The target is a methyltransferase domain-containing protein from an Acidobacteriota bacterium, and the sequence shown may cover only one domain. The site spans β-strands and neighbouring loops, where hydrophobic side chains lie among acidic and basic ones.

Target sequence: MLRVTREELLDHDLGTEEEVRASLEDLWRINRRLGGVSSNLKLLERFFAKTGPHAVRVLDVGAGDARLARRLREKLAAQKIRADIVALDRRPSHLGMSVNGDRLPSVAADVFRLPFRNEAFDVVMCNLFFHHFSGETARDLLGRMADAAREAVLVNDLERHWLAYSFIRCARPFARSRITRHDGPASVRQAYTRPELEALVREAGFMLFETMRLSPFRWGLILWKA

The binder is a 120-residue nanobody, which starts as: QVQLQESGGGSVQAGGSLRLSCVASGSLSDGDMLDWYRQAPGKQRELVAGIFGEDRAIYGDFVKGRFTISRDNAKNTVYLQMDSLKPEDTAVYYCAALIIYDNGKVYDYWGHGTQVTVSS

Predicted structure:
């Protein structure tokens, strides 16, 4: 299946506030049902297996309304690991409304111009975000995230596979938002295979990394900062 | 606009202790990243300690348990307790605050610095 880059409606905020909110709800449901929380925990567990459990400052790039990040913080806390997470998204409308004192610190910024000092975070992560970028832009993104990380960059994204595409196409009638019905298939067509990802990482100049299968149609990447 | 003012620097013999203070002109929140940096003559600035959230602290590798960062939100103050000081700790120490505002904007504020000198 050949990789095809397409514009996603959510990335450009091309909908009413109600449509954007509904699309963010659809994304949360997809993350829950397709192992979004469990796959990110698996990636974090691999990180902690090498580093030992410790408290971490985390930047979540492309966080949307940050529900996944809040859930990950809860799951880590149940394991006695504190994660202080900052949510970053390009669009302020995606960062959502505060939830009675449980809101994460939230930054509206361009991912290519992160407003942080180098190594401000122990871990920089993104989920279902990296597939939007290709070529030099994707390599530049890895570099920006790596500059902000002290220990590692963690990337969790879809693997491009015709079965995943077919499944998402068949699930379209159950999505609440027209944004999700459009963006779901586009995301699979934009996804990387693991060999493509590994080649891109080496081309970006990273030598200390590992990739892994997180679920049937998700890969994980850890870039190690020495 | 936030202003940061360091104090508590000075001269001390090796093995001694100092406590640095940094007072912010505005209210600090748990979402703000509060750090101490240092710069020795001819060297780049380096992270000494940082605090994020209520009491989550990180430290530069050279600290090796000798320093402790803390905060007092009621006084808008960040502290750096420095124990077992070595001559290599001689530097200008800077307070820095990365403030995240409700509109999602981020600003990085720096104090003027305070000199710490550790004699052999």
């Amino acid at each position: 299946m050949l990789r095809v880059t397409r514009e996603e409606l959510l990335d450009h905020d091309l909908g009413t506030e109600e449509e954007v909110r509904a699309s963010l709800e659809d994304l949360w449901r997809i993350n829950r049902r397709l192992g979004g929380v469990s796959s990110n925990l698996k990636l974090l567990e691999r990180f902690f297996a090498k580093t030992g459990p410790h408290a971490v400052r985390v930047l979540d790039v492309g966080a949307g309304d940050a529900r996944l990040a809040r859930r990950l913080r809860e799951k880590l806390a149940a394991q006695k690991i504190r994660a202080d997470i900052v949510a970053l998204d390009r669009r302020p409308s995606h960062l959502g409304m505060s939830v009675n004192g449980d809101r994460l610190p939230s930054v509206a910024a361009d991912v290519f111009r992160l407003p942080f000092r180098n190594e401000a975070f122990d871990v920089v992560m993104c989920n279902l975000f990296f597939h939007h970028f290709s070529g030099e832009t994707a390599r530049d993104l890895l570099g920006r995230m790596a500059d902000a990380a002290r220990e590692a960059v963690l990337v969790n994204d879809l693997e491009r596979h015709w079965l995943a595409y077919s499944f998402i196409r068949c699930a379209r009638p159950f999505a609440r938002s027209r944004i999700t019905r459009h963006d779901g298939p586009a995301s699979v067509r934009q996804a990387y295979t693991r060999p493509e990802l590994e080649a891109l990482v080496r081309e970006a100049g990273f030598m200390l990394f590992e990739t892994m299968r997180l679920s049937p149609f998700r890969w994980g990447l850890i870039l190690w900062k020495a | 606009q936030v202003q940061l003012q360091e104090s508590g620097g000075g001269s001390v013999q090796a093995g001694g202790s100092l406590r640095l203070s940094c007072v912010a002109s505005g209210s600090l929140s748990d979402g703000d990243m509060l750090d101490w940096y240092r710069q020795a003559p001819g060297k780049q600035r380096e992270l000494v300690a940082g605090i994020f959230g209520e009491d989550r602290a990180i430290y530069g590798d050279f600290v090796k348990g000798r320093f402790t960062i803390s905060r007092d939100n009621a006084k808008n103050t960040v502290y750096l307790q420095m124990d077992s000081l070595k001559p290599e700790d001689t530097a200008v120490y800077y307070c820095a605050a990365l403030i995240i505002y409700d509109n999602g904007k981020v600003y990085d504020y720096w104090g003027h610095g305070t000199q710490v000198t550790v004699s052999s």

All structures here are predicted, and every binding outcome is computed from them rather than measured. Residues are numbered sequentially along each chain, not by an antibody scheme.

In the starting model, the binder's CDR1 loop meets target R57, R117 and F121, and CDR2 lies against the region around target R82 and D84. CDR3 reaches target V86, V107, A108 and P115 to R117, while binder framework residues Y37 and W110 also contact target R117. Each variant is made from, and compared with, the incumbent, the best design so far.

## Variant 1: D35->E

Binder D35, in CDR1, forms salt bridges with target R57 and R117. The substitution D35->E keeps the charge and adds a methylene group. It is predicted to be strongly deleterious, and the starting design remains the incumbent. No reliable pose emerges for the variant. A plausible inference is that the longer side chain cannot place its carboxylate where these arginines need it.

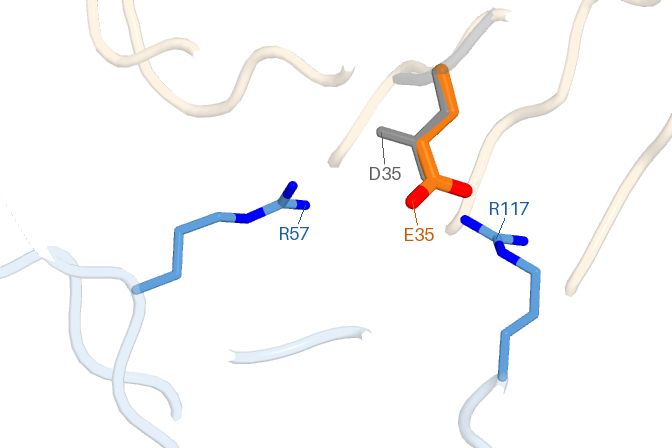
D35->E overlaid on the incumbent's pose, with the old side chain in gray, the new one in orange, and target R57 and R117 in blue. These views use one predicted model apiece and draw its polar contacts as dashes; the text counts only contacts that most of the models share.

## Variant 2: I100->L and G104->A

Both substitutions fall in CDR3, where binder I100 rests against target V86 and V107, and binder G104 makes a main-chain hydrogen bond with the backbone of target A108. Computed binding goes down sharply, and the pair is discarded. The complex is too uncertain to show new contacts. Leucine's different branching may fit the valines poorly, or alanine's methyl group may disturb the backbone pairing, but the effects cannot be separated.

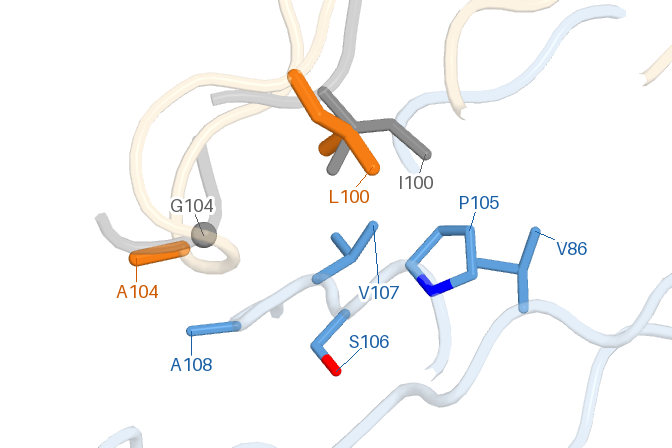
I100->L and G104->A overlaid on the incumbent's pose, with target V86, P105, S106, V107 and A108.

## Variant 3: I58->D

Binder I58, in CDR2, only grazes target R57 and D122, and I58->D puts a negative charge there. The substitution is predicted to weaken binding greatly and is not kept. The variant cannot be placed on the target with confidence. Repulsion from target D122 may outweigh any attraction to R57.

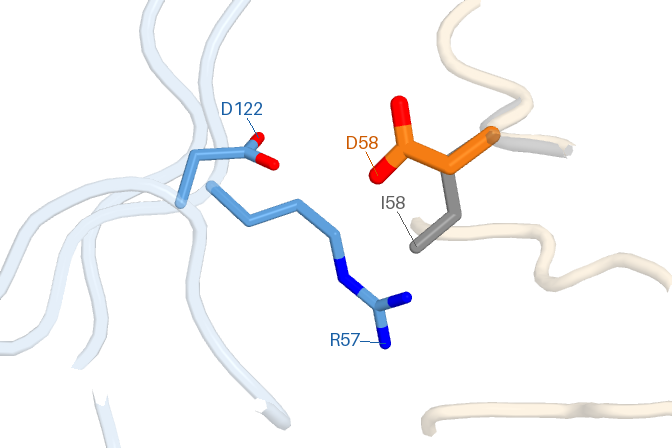
I58->D overlaid on the incumbent's pose, beside target R57 and D122.

## Variant 4: I58->R

The same isoleucine, in marginal contact with target R57 and D122, now gives way to a long, positively charged side chain. This is predicted to be beneficial, and the variant becomes the incumbent.

Binder R58 forms a salt bridge with target D122 and a hydrogen bond to the backbone of target A120. Elsewhere, binder M33 gains contact with target R57, and binder V106 with target F116. The new interactions apparently outweigh the nearby like charges of target R57 and R150. Together with the aspartate result, this suggests that D122 sets the charge preference here.

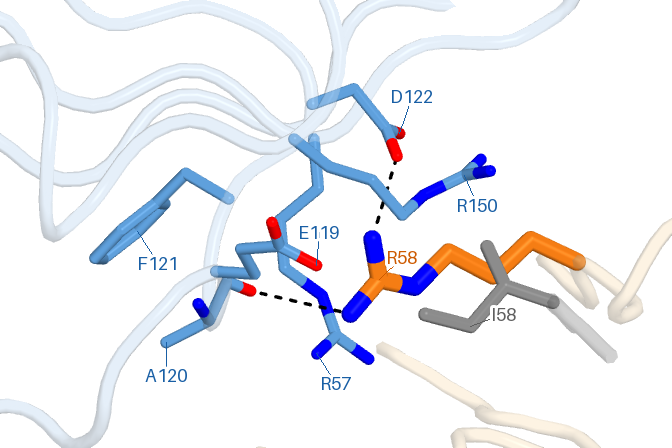
I58->R with target R57, E119, A120, F121, D122 and R150.

## Variant 5: G104->P

G104->P places proline at the CDR3 position whose backbone pairs with target A108. A large drop in computed binding follows, so glycine stays. With no trustworthy pose, the reason can only be inferred: proline restricts the backbone and lacks an amide hydrogen, either of which could spoil the pairing. A need for glycine's flexibility would also fit variant 2.

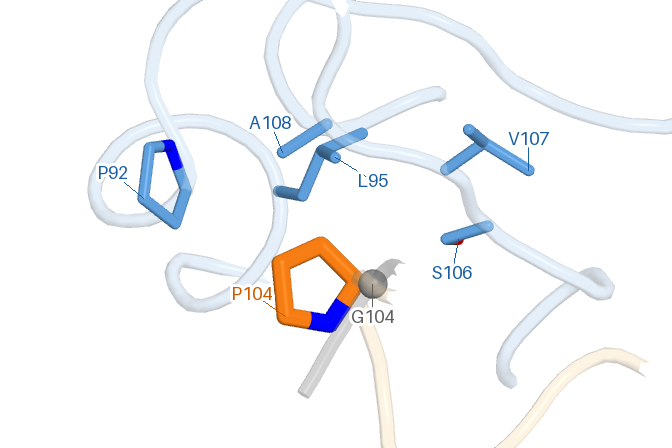
G104->P with target P92, L95, S106, V107 and A108.

## Variant 6: R56->N

Binder R56, in CDR2, lies against target R82 and D84 and forms a salt bridge with the latter. Replacing it with the shorter, neutral asparagine is predicted to strengthen binding, and R56->N joins I58->R in the incumbent.

Binder N56 still touches both target residues and now hydrogen-bonds to D84, while binder D108 gains packing against target R117. The amide probably satisfies D84 without bringing another positive charge close to target R82.

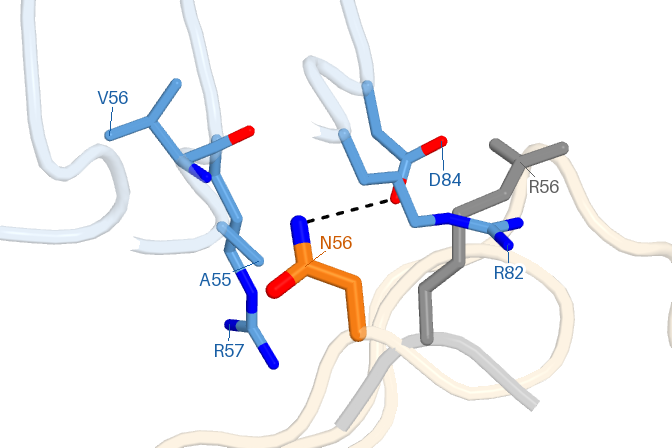
R56->N with target A55, V56, R57, R82 and D84.

## Variant 7: E54->Y and D108->E

Binder E54, in CDR2, has no consistent target contact, whereas binder D108, in CDR3, both rests against target R117 and pairs with its charge. Together, the substitutions are predicted to be deleterious, and neither is carried forward.

Binder Y54 only brushes target R82. Binder E108 keeps the salt bridge but loses the packing against target R117. The longer acid may fit less snugly, although a cost from the tyrosine cannot be excluded.

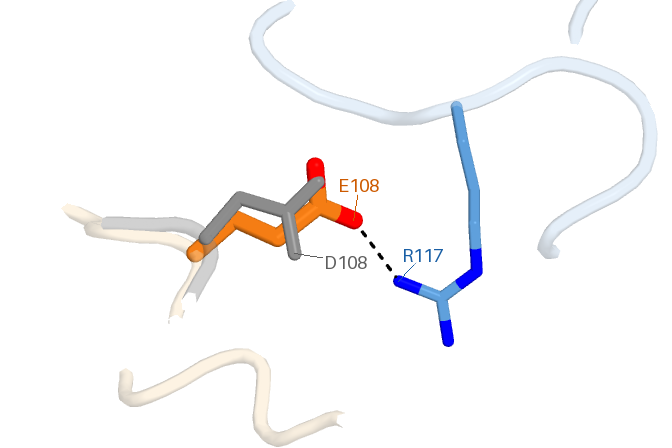
D108->E beside target R117.

## Variant 8: F52->M and V106->A

Binder F52, in CDR2, contacts target R57, D84 and P105, and binder V106, in CDR3, contacts target V107, P115 and F116. With both side chains made smaller, computed binding goes up, and the incumbent takes on both substitutions.

Binder M52 retains target R57 and D84, and binder A106 retains target V107 and P115. New packing appears between binder D35 and target R117, binder N56 and target A55, and binder I100 and target P105. Less bulk may let neighbouring residues settle closer, but neither substitution can be credited alone.

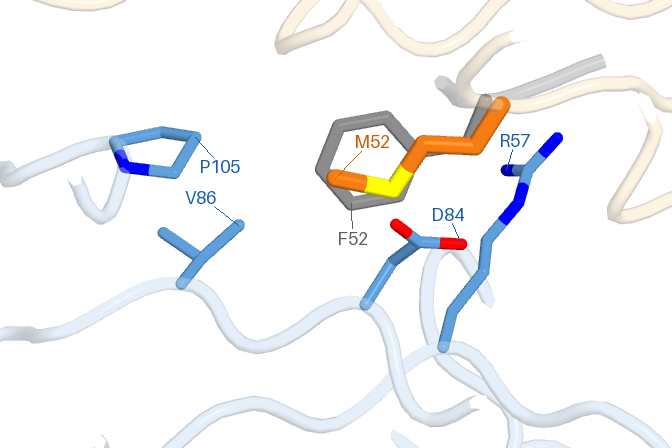
F52->M with target R57, D84, V86 and P105.

## Variant 9: N56->D

Binder N56 now sits against target A55 and D84, hydrogen-bonding to D84 and to the backbone of target V56. N56->D exchanges its amide for a similarly sized carboxylate. The change is predicted to weaken binding, so asparagine is retained.

Binder D56 gains a salt bridge with target R82 but loses those hydrogen bonds and lies close to the like-charged D84. Binder D55 loses its own bridge to R82, binder M52 trades target R57 for P105, and binder R58 loses a hydrogen bond to the backbone of target E119. Between target R82 and D84, either charge probably meets some repulsion, which would explain the preference for a neutral amide.

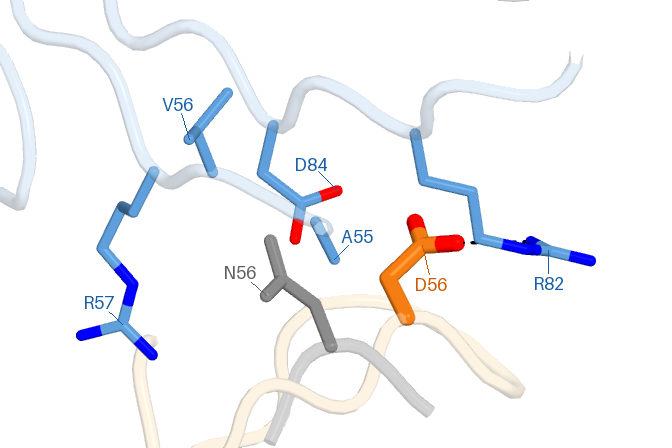
N56->D with target A55, V56, R57, R82 and D84.

## Variant 10: M33->I

Binder M33, in CDR1, leans on target R57 and F121. Its replacement by the branched isoleucine is predicted to be neutral, leaving the incumbent in place. Binder I33 keeps these contacts, and its backbone adds a hydrogen bond to target R117 without evident gain. Either hydrophobic side chain seems adequate.

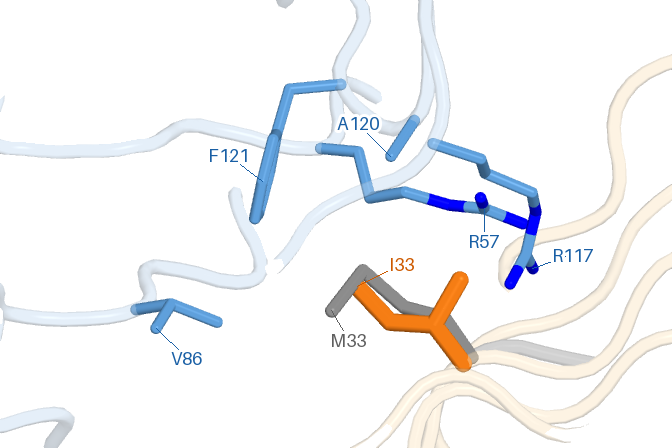
M33->I with target R57, V86, R117, A120 and F121.

## Variant 11: G31->S and M33->I

This variant combines two CDR1 substitutions. Binder G31 lightly touches target P105, and binder M33 contacts target R57 and F121. Computed binding is essentially unchanged, and neither substitution is adopted. Binder S31 makes fuller contact with P105, while I33 behaves as it does alone, suggesting that the serine adds little.

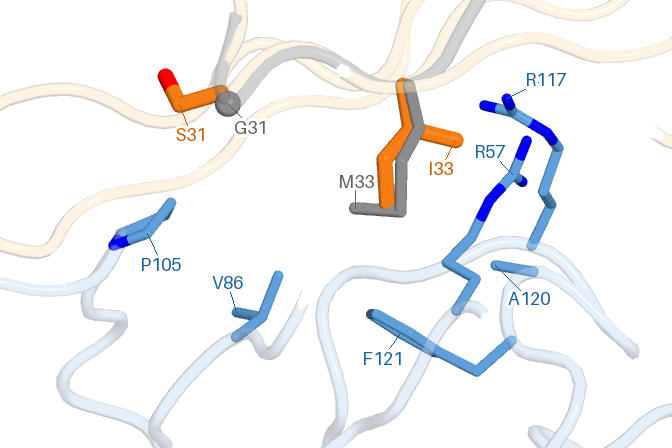
G31->S and M33->I with target R57, V86, P105, R117, A120 and F121.

## Variant 12: E54->I

In the present incumbent, binder E54 makes glancing contact with target R82. E54->I swaps its charge for a hydrophobic group. The predicted effect is neutral, and glutamate stays. Binder I54 has the same faint contact, so this position probably lies at the margin of the interface.

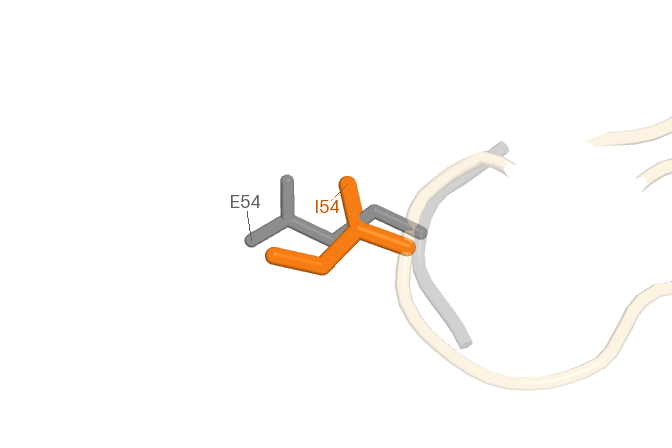
E54->I, with no target residue near enough to be drawn.

## Variant 13: L34->W

Binder L34, in CDR1, scarcely reaches target R57, and L34->W introduces a large aromatic ring system. Computed binding holds about level, and the incumbent stands. Binder W34 hydrogen-bonds to target R57 through its backbone. The rings find no target partner, which may explain why the extra bulk matters so little.

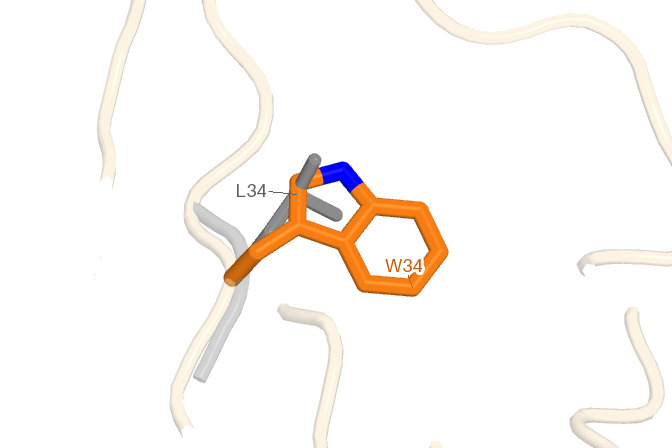
L34->W, with no target residue close enough to appear.

## Variant 14: D35->A

Binder D35 forms salt bridges with target R57 and R117 and also lies against R117. D35->A removes its carboxylate. This is predicted to weaken binding severely, and aspartate is kept. The variant has no dependable modelled pose. Since glutamate also fares badly, the position appears to need both the charge and the short reach of aspartate.

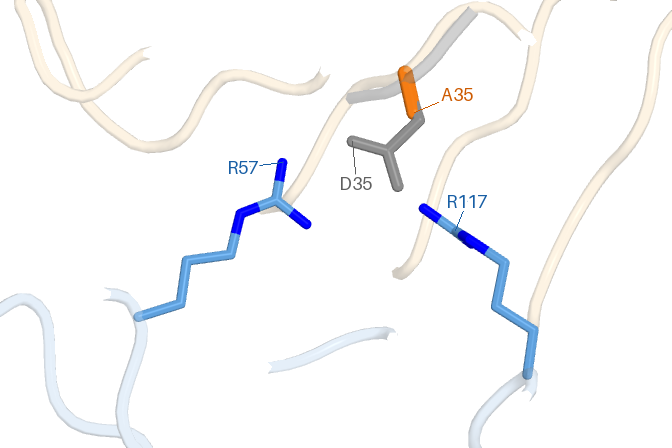
D35->A overlaid on the incumbent's pose, with target R57 and R117.

## Final design

The best design overall is variant 8, which carries F52->M, R56->N, I58->R and V106->A. Its predicted binding is far better than that of the starting design, and its interface is modelled with confidence.

Final sequence: QVQLQESGGGSVQAGGSLRLSCVASGSLSDGDMLDWYRQAPGKQRELVAGIMGEDNARYGDFVKGRFTISRDNAKNTVYLQMDSLKPEDTAVYYCAALIIYDNGKAYDYWGHGTQVTVSS

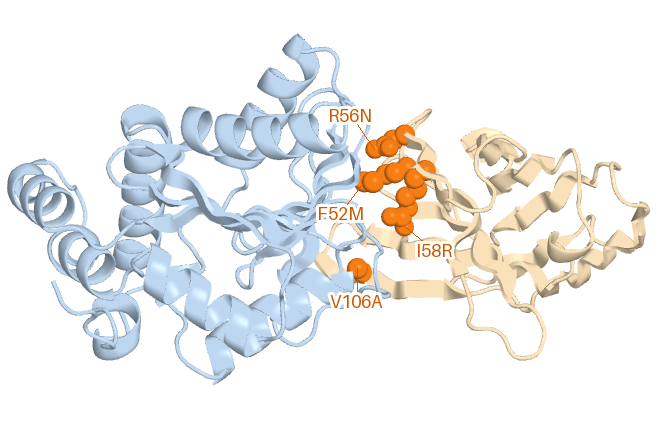
The final complex, with the target in pale blue, the binder in pale orange, and side chains that differ from the start as orange spheres.

## What the target favors

The predictions favor a binder built around target R57 and R117. Aspartate at binder position 35 pairs with both, while binder Y37, D108 and W110 surround R117. In CDR2, they favor arginine at 58 to reach target D122 and a neutral amide at 56 beside target D84. In CDR3, they favor glycine at 104 for backbone pairing with target A108. Binder L98 and I100 cover the hydrophobic patch around target F116, V86 and V107, though neither is tested alone.

Smaller hydrophobic residues at binder positions 52 and 106 are favored as a pair, and the substitutions tried at 31, 33 and 34, like isoleucine at 54, make little difference. The predictions argue against lengthening or removing the acid at 35, placing aspartate at 56 or 58, or putting proline at 104. They also disfavor I100->L combined with G104->A, and E54->Y combined with D108->E.